Designing a nanobody against a DUF1905 protein

How does a binder cover a surface where exposed aromatic rings lie beside flexible, positively charged lysines? The rings are best shielded from water, while the charges are costly to bury without a partner. This site on a DUF1905 domain-containing protein from the Parcubacteria group poses both problems at once. All structures and outcomes here are computed rather than measured, so real binding may differ.

The target sequence is: MKKVYSFGARVWLWPGIGGWHFVNVPDSISKDIRKNLGKGMIKIFASVGKTKWGTSLFPHKNSKAEFGYLISVKKIIRKKENIFENDTIKVVFNLK

The starting nanobody is: QVQLVESGGGLVQAGGSLRLSCTASGRTSDIYAMAWFRQAPGKEREFLATVLFPFDSTYYMDSVKGRFTISRDKGKNTVYLQMDSLKPEDTAVYYCTAEDDETSEFGYWGQGTQVTVSS

Predicted complex (target, then binder):
Amino acid sequence: MKKVYSFGARVWLWPGIGGWHFVNVPDSISKDIRKNLGKGMIKIFASVGKTKWGTSLFPHKNSKAEFGYLISVKKIIRKKENIFENDTIKVVFNLK
Amino acid sequence: QVQLVESGGGLVQAGGSLRLSCTASGRTSDIYAMAWFRQAPGKEREFLATVLFPFDSTYYMDSVKGRFTISRDKGKNTVYLQMDSLKPEDTAVYYCTAEDDETSEFGYWGQGTQVTVSS
């Protein structure tokens, strides 16, 4: 049975011209996922508000080489839910 | 719509090298990430490496770090997987995947390319 995760996070803008937006998965959730599934990129179903989408947990090391997961808050989702950079959103996801 | 085509697979002896290519075509301007997975017979599909655009932030699984290198040719919408020091355990179908910012669907997958490493 696939576990469901929920968390609040601030939306931030990926640097560069692409305009891509992410949230960081909290360390406690990231540690639980790594314990069960390893550090790989994992396909997920995500939701915010009334909108669902397919994406991935993207493995990423920050500037201090610390591991974490990112979730893309895609443009089509941001338009439907009126999400902007620096908003705090509640993300729900489960493994595909 | 994006299509992904992998190439460069084949038969190689243990210790050898191969370079896989994955070329994206179609509506590629909103692709923000590409990645390589593989699937060995009887096993689940396994993530290997990813690159996030535009400054090519890379991440590798420990099992391939130091042996495999993901890289990108920005001008050709192509990512590569250079595979060195190949082992029989690397035998699998290798898949390229991409995600874009315009669709609520899961990303795009290629058809795969077979890599066989003989001992």

Residues are numbered sequentially along each chain, without an antibody scheme. Each trial makes replacements in the baseline, the best design so far.

What happens with Y32M + Y59L + E99Q, one replacement in each CDR loop? The nanobody is predicted to bind much more weakly. Met32 keeps tyrosine's contacts with target Trp20, Phe22 and Phe58 but loses its hydrogen bond to Thr55, and Leu59 no longer reaches target Lys61. Gln99 gives up glutamate's salt bridge to target Lys43 and hydrogen bonds to Thr55 and Ser56, bonding to Lys74 instead. The pose shifts, and no single replacement can be blamed.

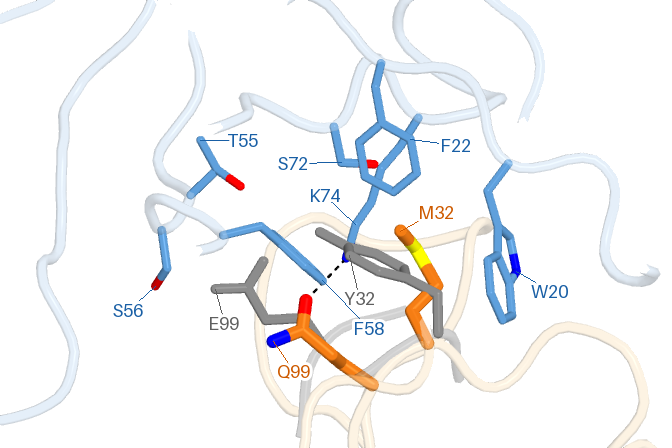
Y32M and E99Q, with old side chains in gray, new ones in orange, and target residues including Trp20, Thr55 and Phe58 in blue. Only one of the repeated predictions is pictured each time, with dashes for its possible hydrogen bonds; a bond that most other predictions lack is treated as absent in the text.

Does T103L in CDR3 make a difference? It is predicted to be neutral, and the baseline stays. Both threonine and leucine bond to target Lys74 through their backbone, which probably makes the side chain unimportant.

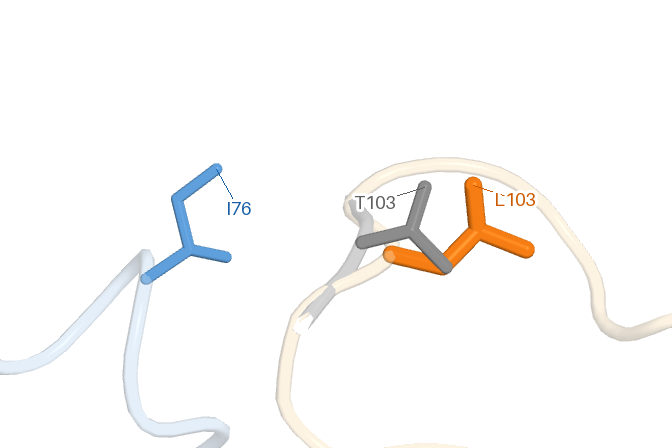
T103L beside target Ile76.

How does I31K + T97L fare? This pair is predicted to be strongly deleterious. In CDR1, Ile31 only grazes target Trp20, whereas lysine lies along Gly18, Gly19 and Trp20 and bonds to the Gly18 backbone. However, binder Tyr32 loses its hold on target Trp20, Phe22 and Thr55. In CDR3, position 97 remains in marginal contact with target Met41 and Lys43. The disturbance of Tyr32 may outweigh the gains.

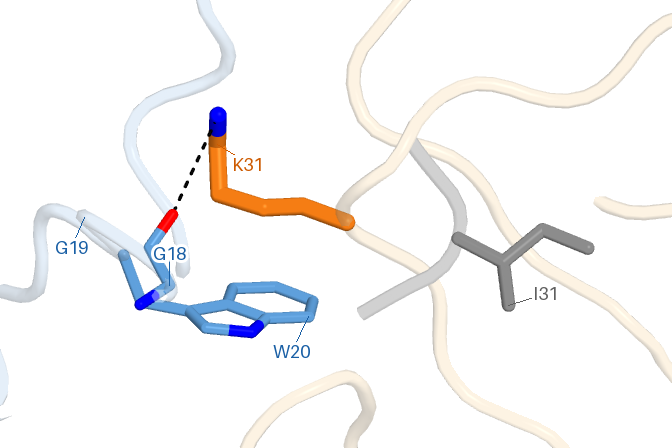
I31K with target Gly18, Gly19 and Trp20.

What about T97V alone? Much weaker binding is predicted. Valine loses threonine's faint contact with target Met41 and Lys43, and CDR2 rearranges: binder Leu52, Phe53 and Ser57 lose contacts with target Trp14 as binder Pro54 gains one. The local contacts do not explain so large an effect, but both replacements at 97 remove a hydroxyl, which may help organize the binding surface.

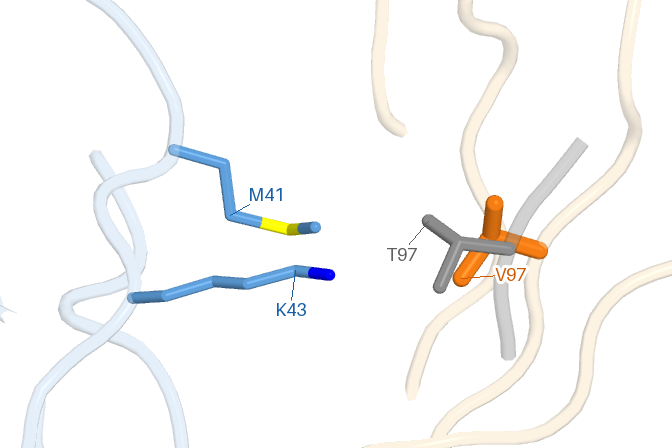
T97V with target Met41 and Lys43.

What follows from L52M + S104I? The design is predicted to bind more tightly and becomes the baseline. In CDR2, Met52 keeps leucine's contact with target Trp14 and also reaches Phe22 and Phe58. In CDR3, Ile104 retains serine's backbone bond to target Gly54 and contact with Trp53, adding Ile77. Both plausibly bury more nonpolar surface, though their shares cannot be separated.

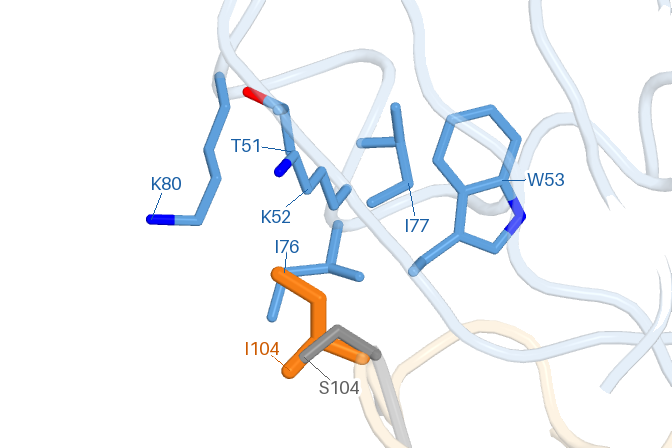
S104I near target Trp53, Ile76 and Ile77.

Where does I31L + Y59N + I104V lead? It is predicted to be deleterious. Leu31, like isoleucine, hardly meets target Trp20, and Val104 exchanges target Ile77 for Ile76. Asn59 bonds to the backbone of target Pro59 but loses tyrosine's contact with Phe67. That lost aromatic packing is one possible cause.

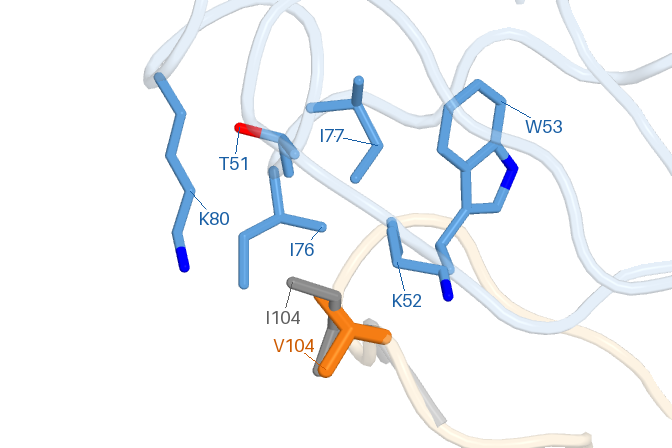
I104V near target Trp53, Ile76 and Ile77.

Does S57E + F106Y change the picture? Predicted binding is about the same, so neither replacement is kept. Glu57 in CDR2 stays against target Trp14 and adds a hydrogen bond to His60. Tyr106 in CDR3 covers the same target residues as phenylalanine, including Lys43, Phe45 and Lys96. A new hydrogen bond may do little more than replace one made to water.

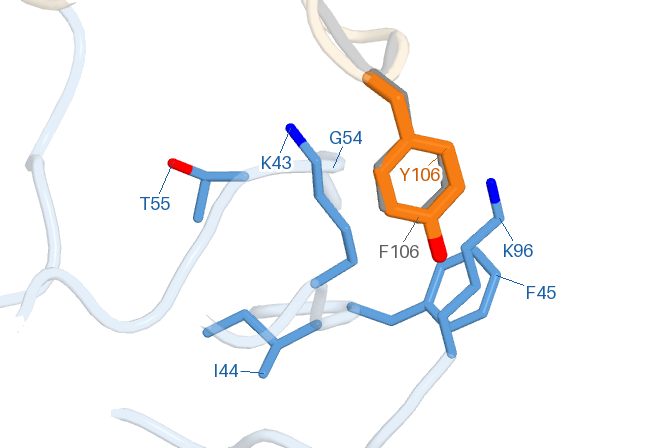
F106Y with target Lys43, Phe45 and Lys96.

What does F55I do in CDR2? It is predicted to be beneficial and joins the baseline. Phenylalanine rests on target Pro15 and Gly16, while isoleucine contacts Trp14 and Pro15, and binder Pro54 takes over the Gly16 contact. The smaller, branched side chain seems to fit this target loop better.

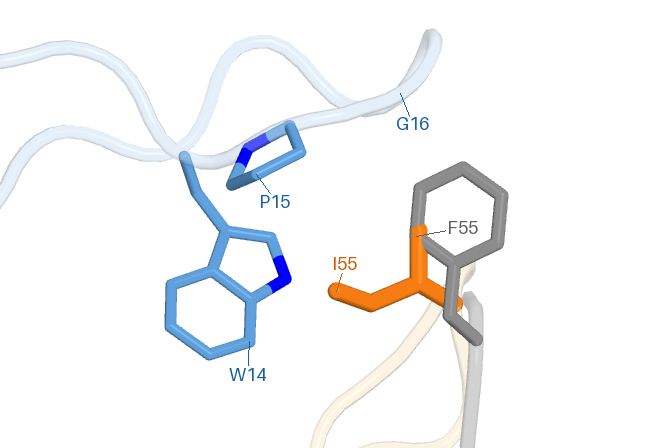
F55I with target Trp14, Pro15 and Gly16.

How does the nanobody respond to F53Y + E102Y + G107D? The combination is predicted to be neutral and is set aside. Position 53 in CDR2 keeps its backbone bonds to target Trp14 and Trp20. In CDR3, Tyr102 forfeits a salt bridge to target Lys75, while Asp107 makes one to target Lys96 where glycine had no lasting contact. Binder Phe106 also leaves target Ile44 and Phe45, so gains and losses may cancel.

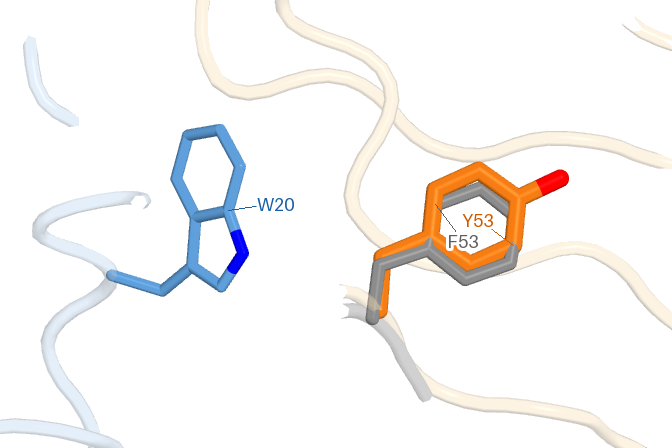
F53Y beside target Trp20.

What is the effect of D30E + A33L in CDR1? The design is predicted to bind more weakly. Glu30 forms a salt bridge to target Lys75, where aspartate only brushed Trp20, and Leu33 adds target Met41 to alanine's contact with Phe58. These added contacts do not explain the result.

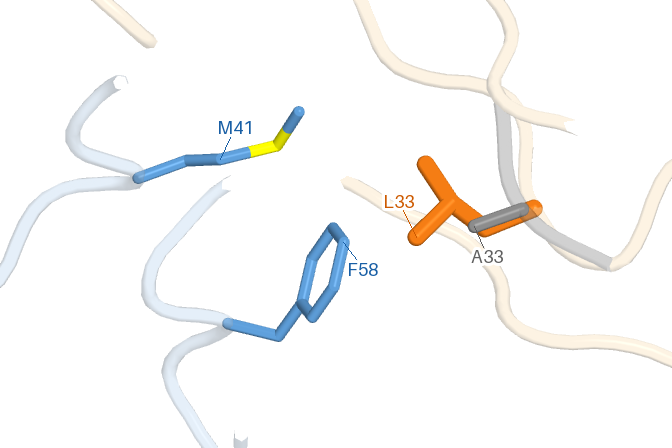
A33L with target Met41 and Phe58.

What does Y59D do by itself? It is predicted to be strongly deleterious. Tyrosine spans target Pro59, Lys61 and Phe67, but aspartate reaches only Pro59 and makes no salt bridge to the lysine. Binder Tyr32 and Phe47 lose contacts too. This trial isolates position 59 and suggests that its broad ring matters more than a complementary charge.

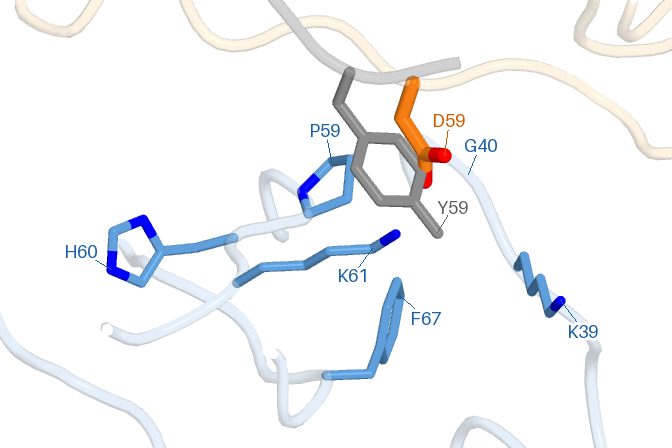
Y59D near target Pro59, Lys61 and Phe67.

And F106L? Predicted binding is essentially unchanged, and the baseline keeps phenylalanine. Leucine loses target Ile44 but still meets Lys43, Phe45, Gly54 and Lys96, so an aromatic ring appears dispensable here.

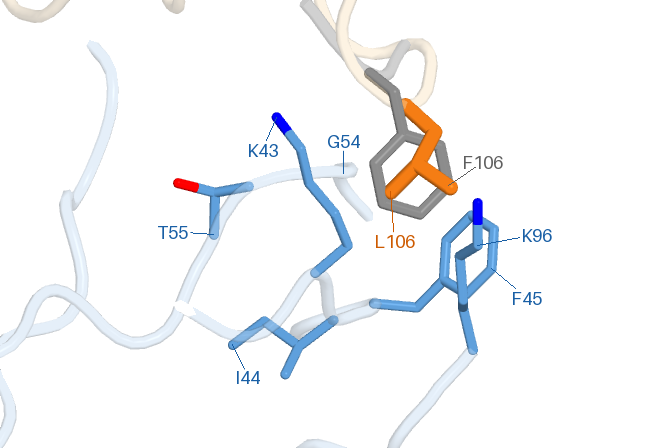
F106L with target Lys43, Ile44, Phe45 and Lys96.

What comes of Y32H + Y59L + E102K? The nanobody is predicted to bind far more weakly. Of tyrosine's partners, His32 keeps only target Trp20, and Leu59 trades target Lys61 for His60. Lys102 loses the salt bridge to target Lys75, and binder Glu99 loses its own to target Lys43. The damage could come from any of the three replacements.

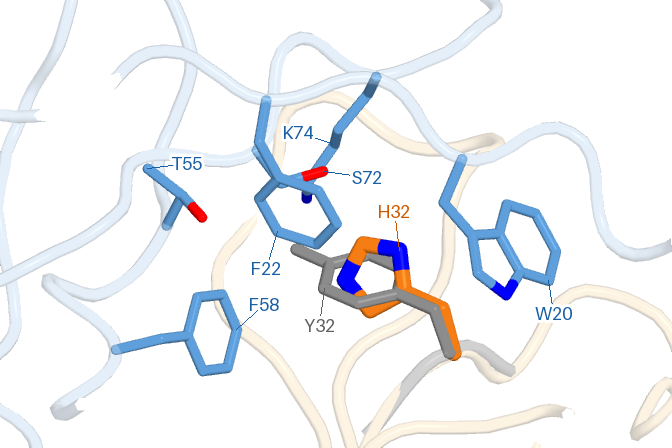
Y32H near target Trp20, Phe22, Thr55 and Phe58.

How does T50L + E102Y + G107D compare? Tighter binding is predicted, and all three enter the baseline. In CDR2, Thr50 scarcely reaches target Met41, whereas leucine sits against Phe58 and Pro59. The other two replacements again swap a salt bridge with target Lys75 for one with Lys96. Their neutral result alongside F53Y points to the new nonpolar packing as the likely gain, although T50L is never tried alone.

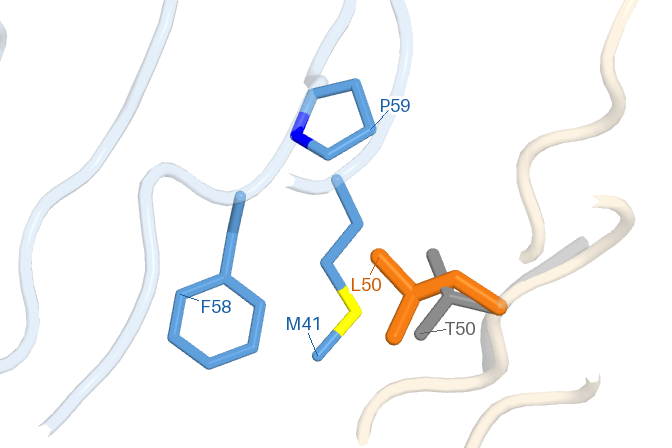
T50L with target Met41, Phe58 and Pro59.

What happens with Y59E + D101F? The pair is predicted to be strongly deleterious. Glu59 bonds to the backbone of target Lys61 but loses Phe67 and tyrosine's bond to the Lys39 backbone. In CDR3, Phe101 spreads onto target His21, Ser72 and Val73, at the cost of aspartate's salt bridge to Arg78 and side-chain bond to the Lys75 backbone. Given the result for Y59D, position 59 alone might account for the drop.

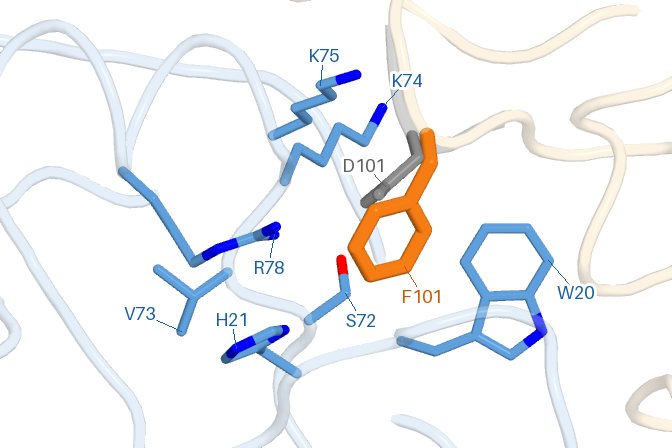
D101F near target Trp20, Lys74, Lys75 and Arg78.

What does Y59V + E99Q bring? Binding is predicted to be much weaker. The pair removes the ring that lies against target Pro59, Lys61 and Phe67 and the charge that pairs with Lys43. The modelled complex is too uncertain for any new contacts to be described.

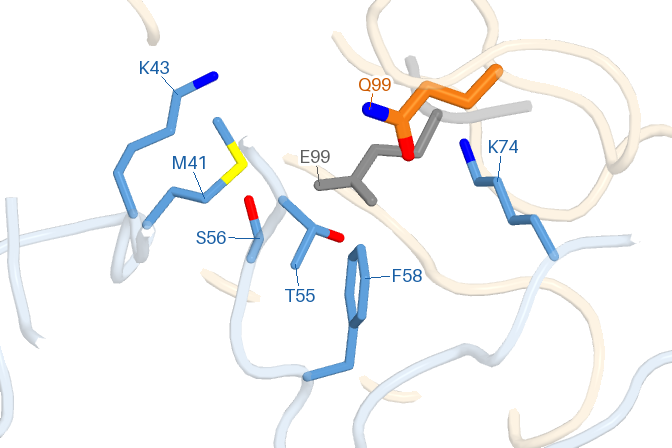
E99Q with target Lys43, Thr55 and Ser56.

The best design overall carries T50L + L52M + F55I + E102Y + S104I + G107D. It is predicted to bind much more tightly than the starting nanobody, with a confidently modelled interface.

Its sequence is: QVQLVESGGGLVQAGGSLRLSCTASGRTSDIYAMAWFRQAPGKEREFLALVMFPIDSTYYMDSVKGRFTISRDKGKNTVYLQMDSLKPEDTAVYYCTAEDDYTIEFDYWGQGTQVTVSS

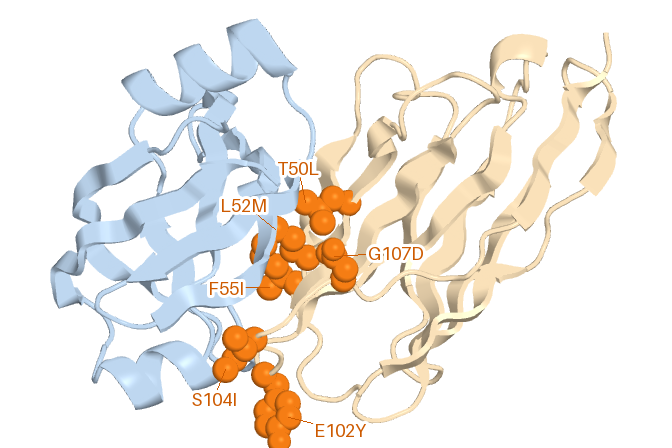
The final complex, with the target in pale blue, the binder in pale orange and side chains that differ from the start as orange spheres.

So what does this target want from a binder? The predictions favor nonpolar, nonaromatic side chains against its exposed rings: binder Leu50, Met52 and Ile55 on the target patch of Trp14, Phe22 and Phe58, and binder Ile104 beside target Trp53. Of these gains, only that of Ile55 is isolated. They also favor keeping binder Tyr59 across target Pro59, Lys61 and Phe67, and threonine at binder position 97.

With evidence only from combined replacements, they favor binder Tyr32, which both packs and hydrogen bonds, and acids at binder positions 99 and 101, facing target Lys43 and Arg78. Binder positions 103 and 106 appear more tolerant. The changes to avoid are smaller or acidic side chains at 59, nonpolar ones at 97, and new contacts that come at the expense of the network around Tyr32 and Glu99.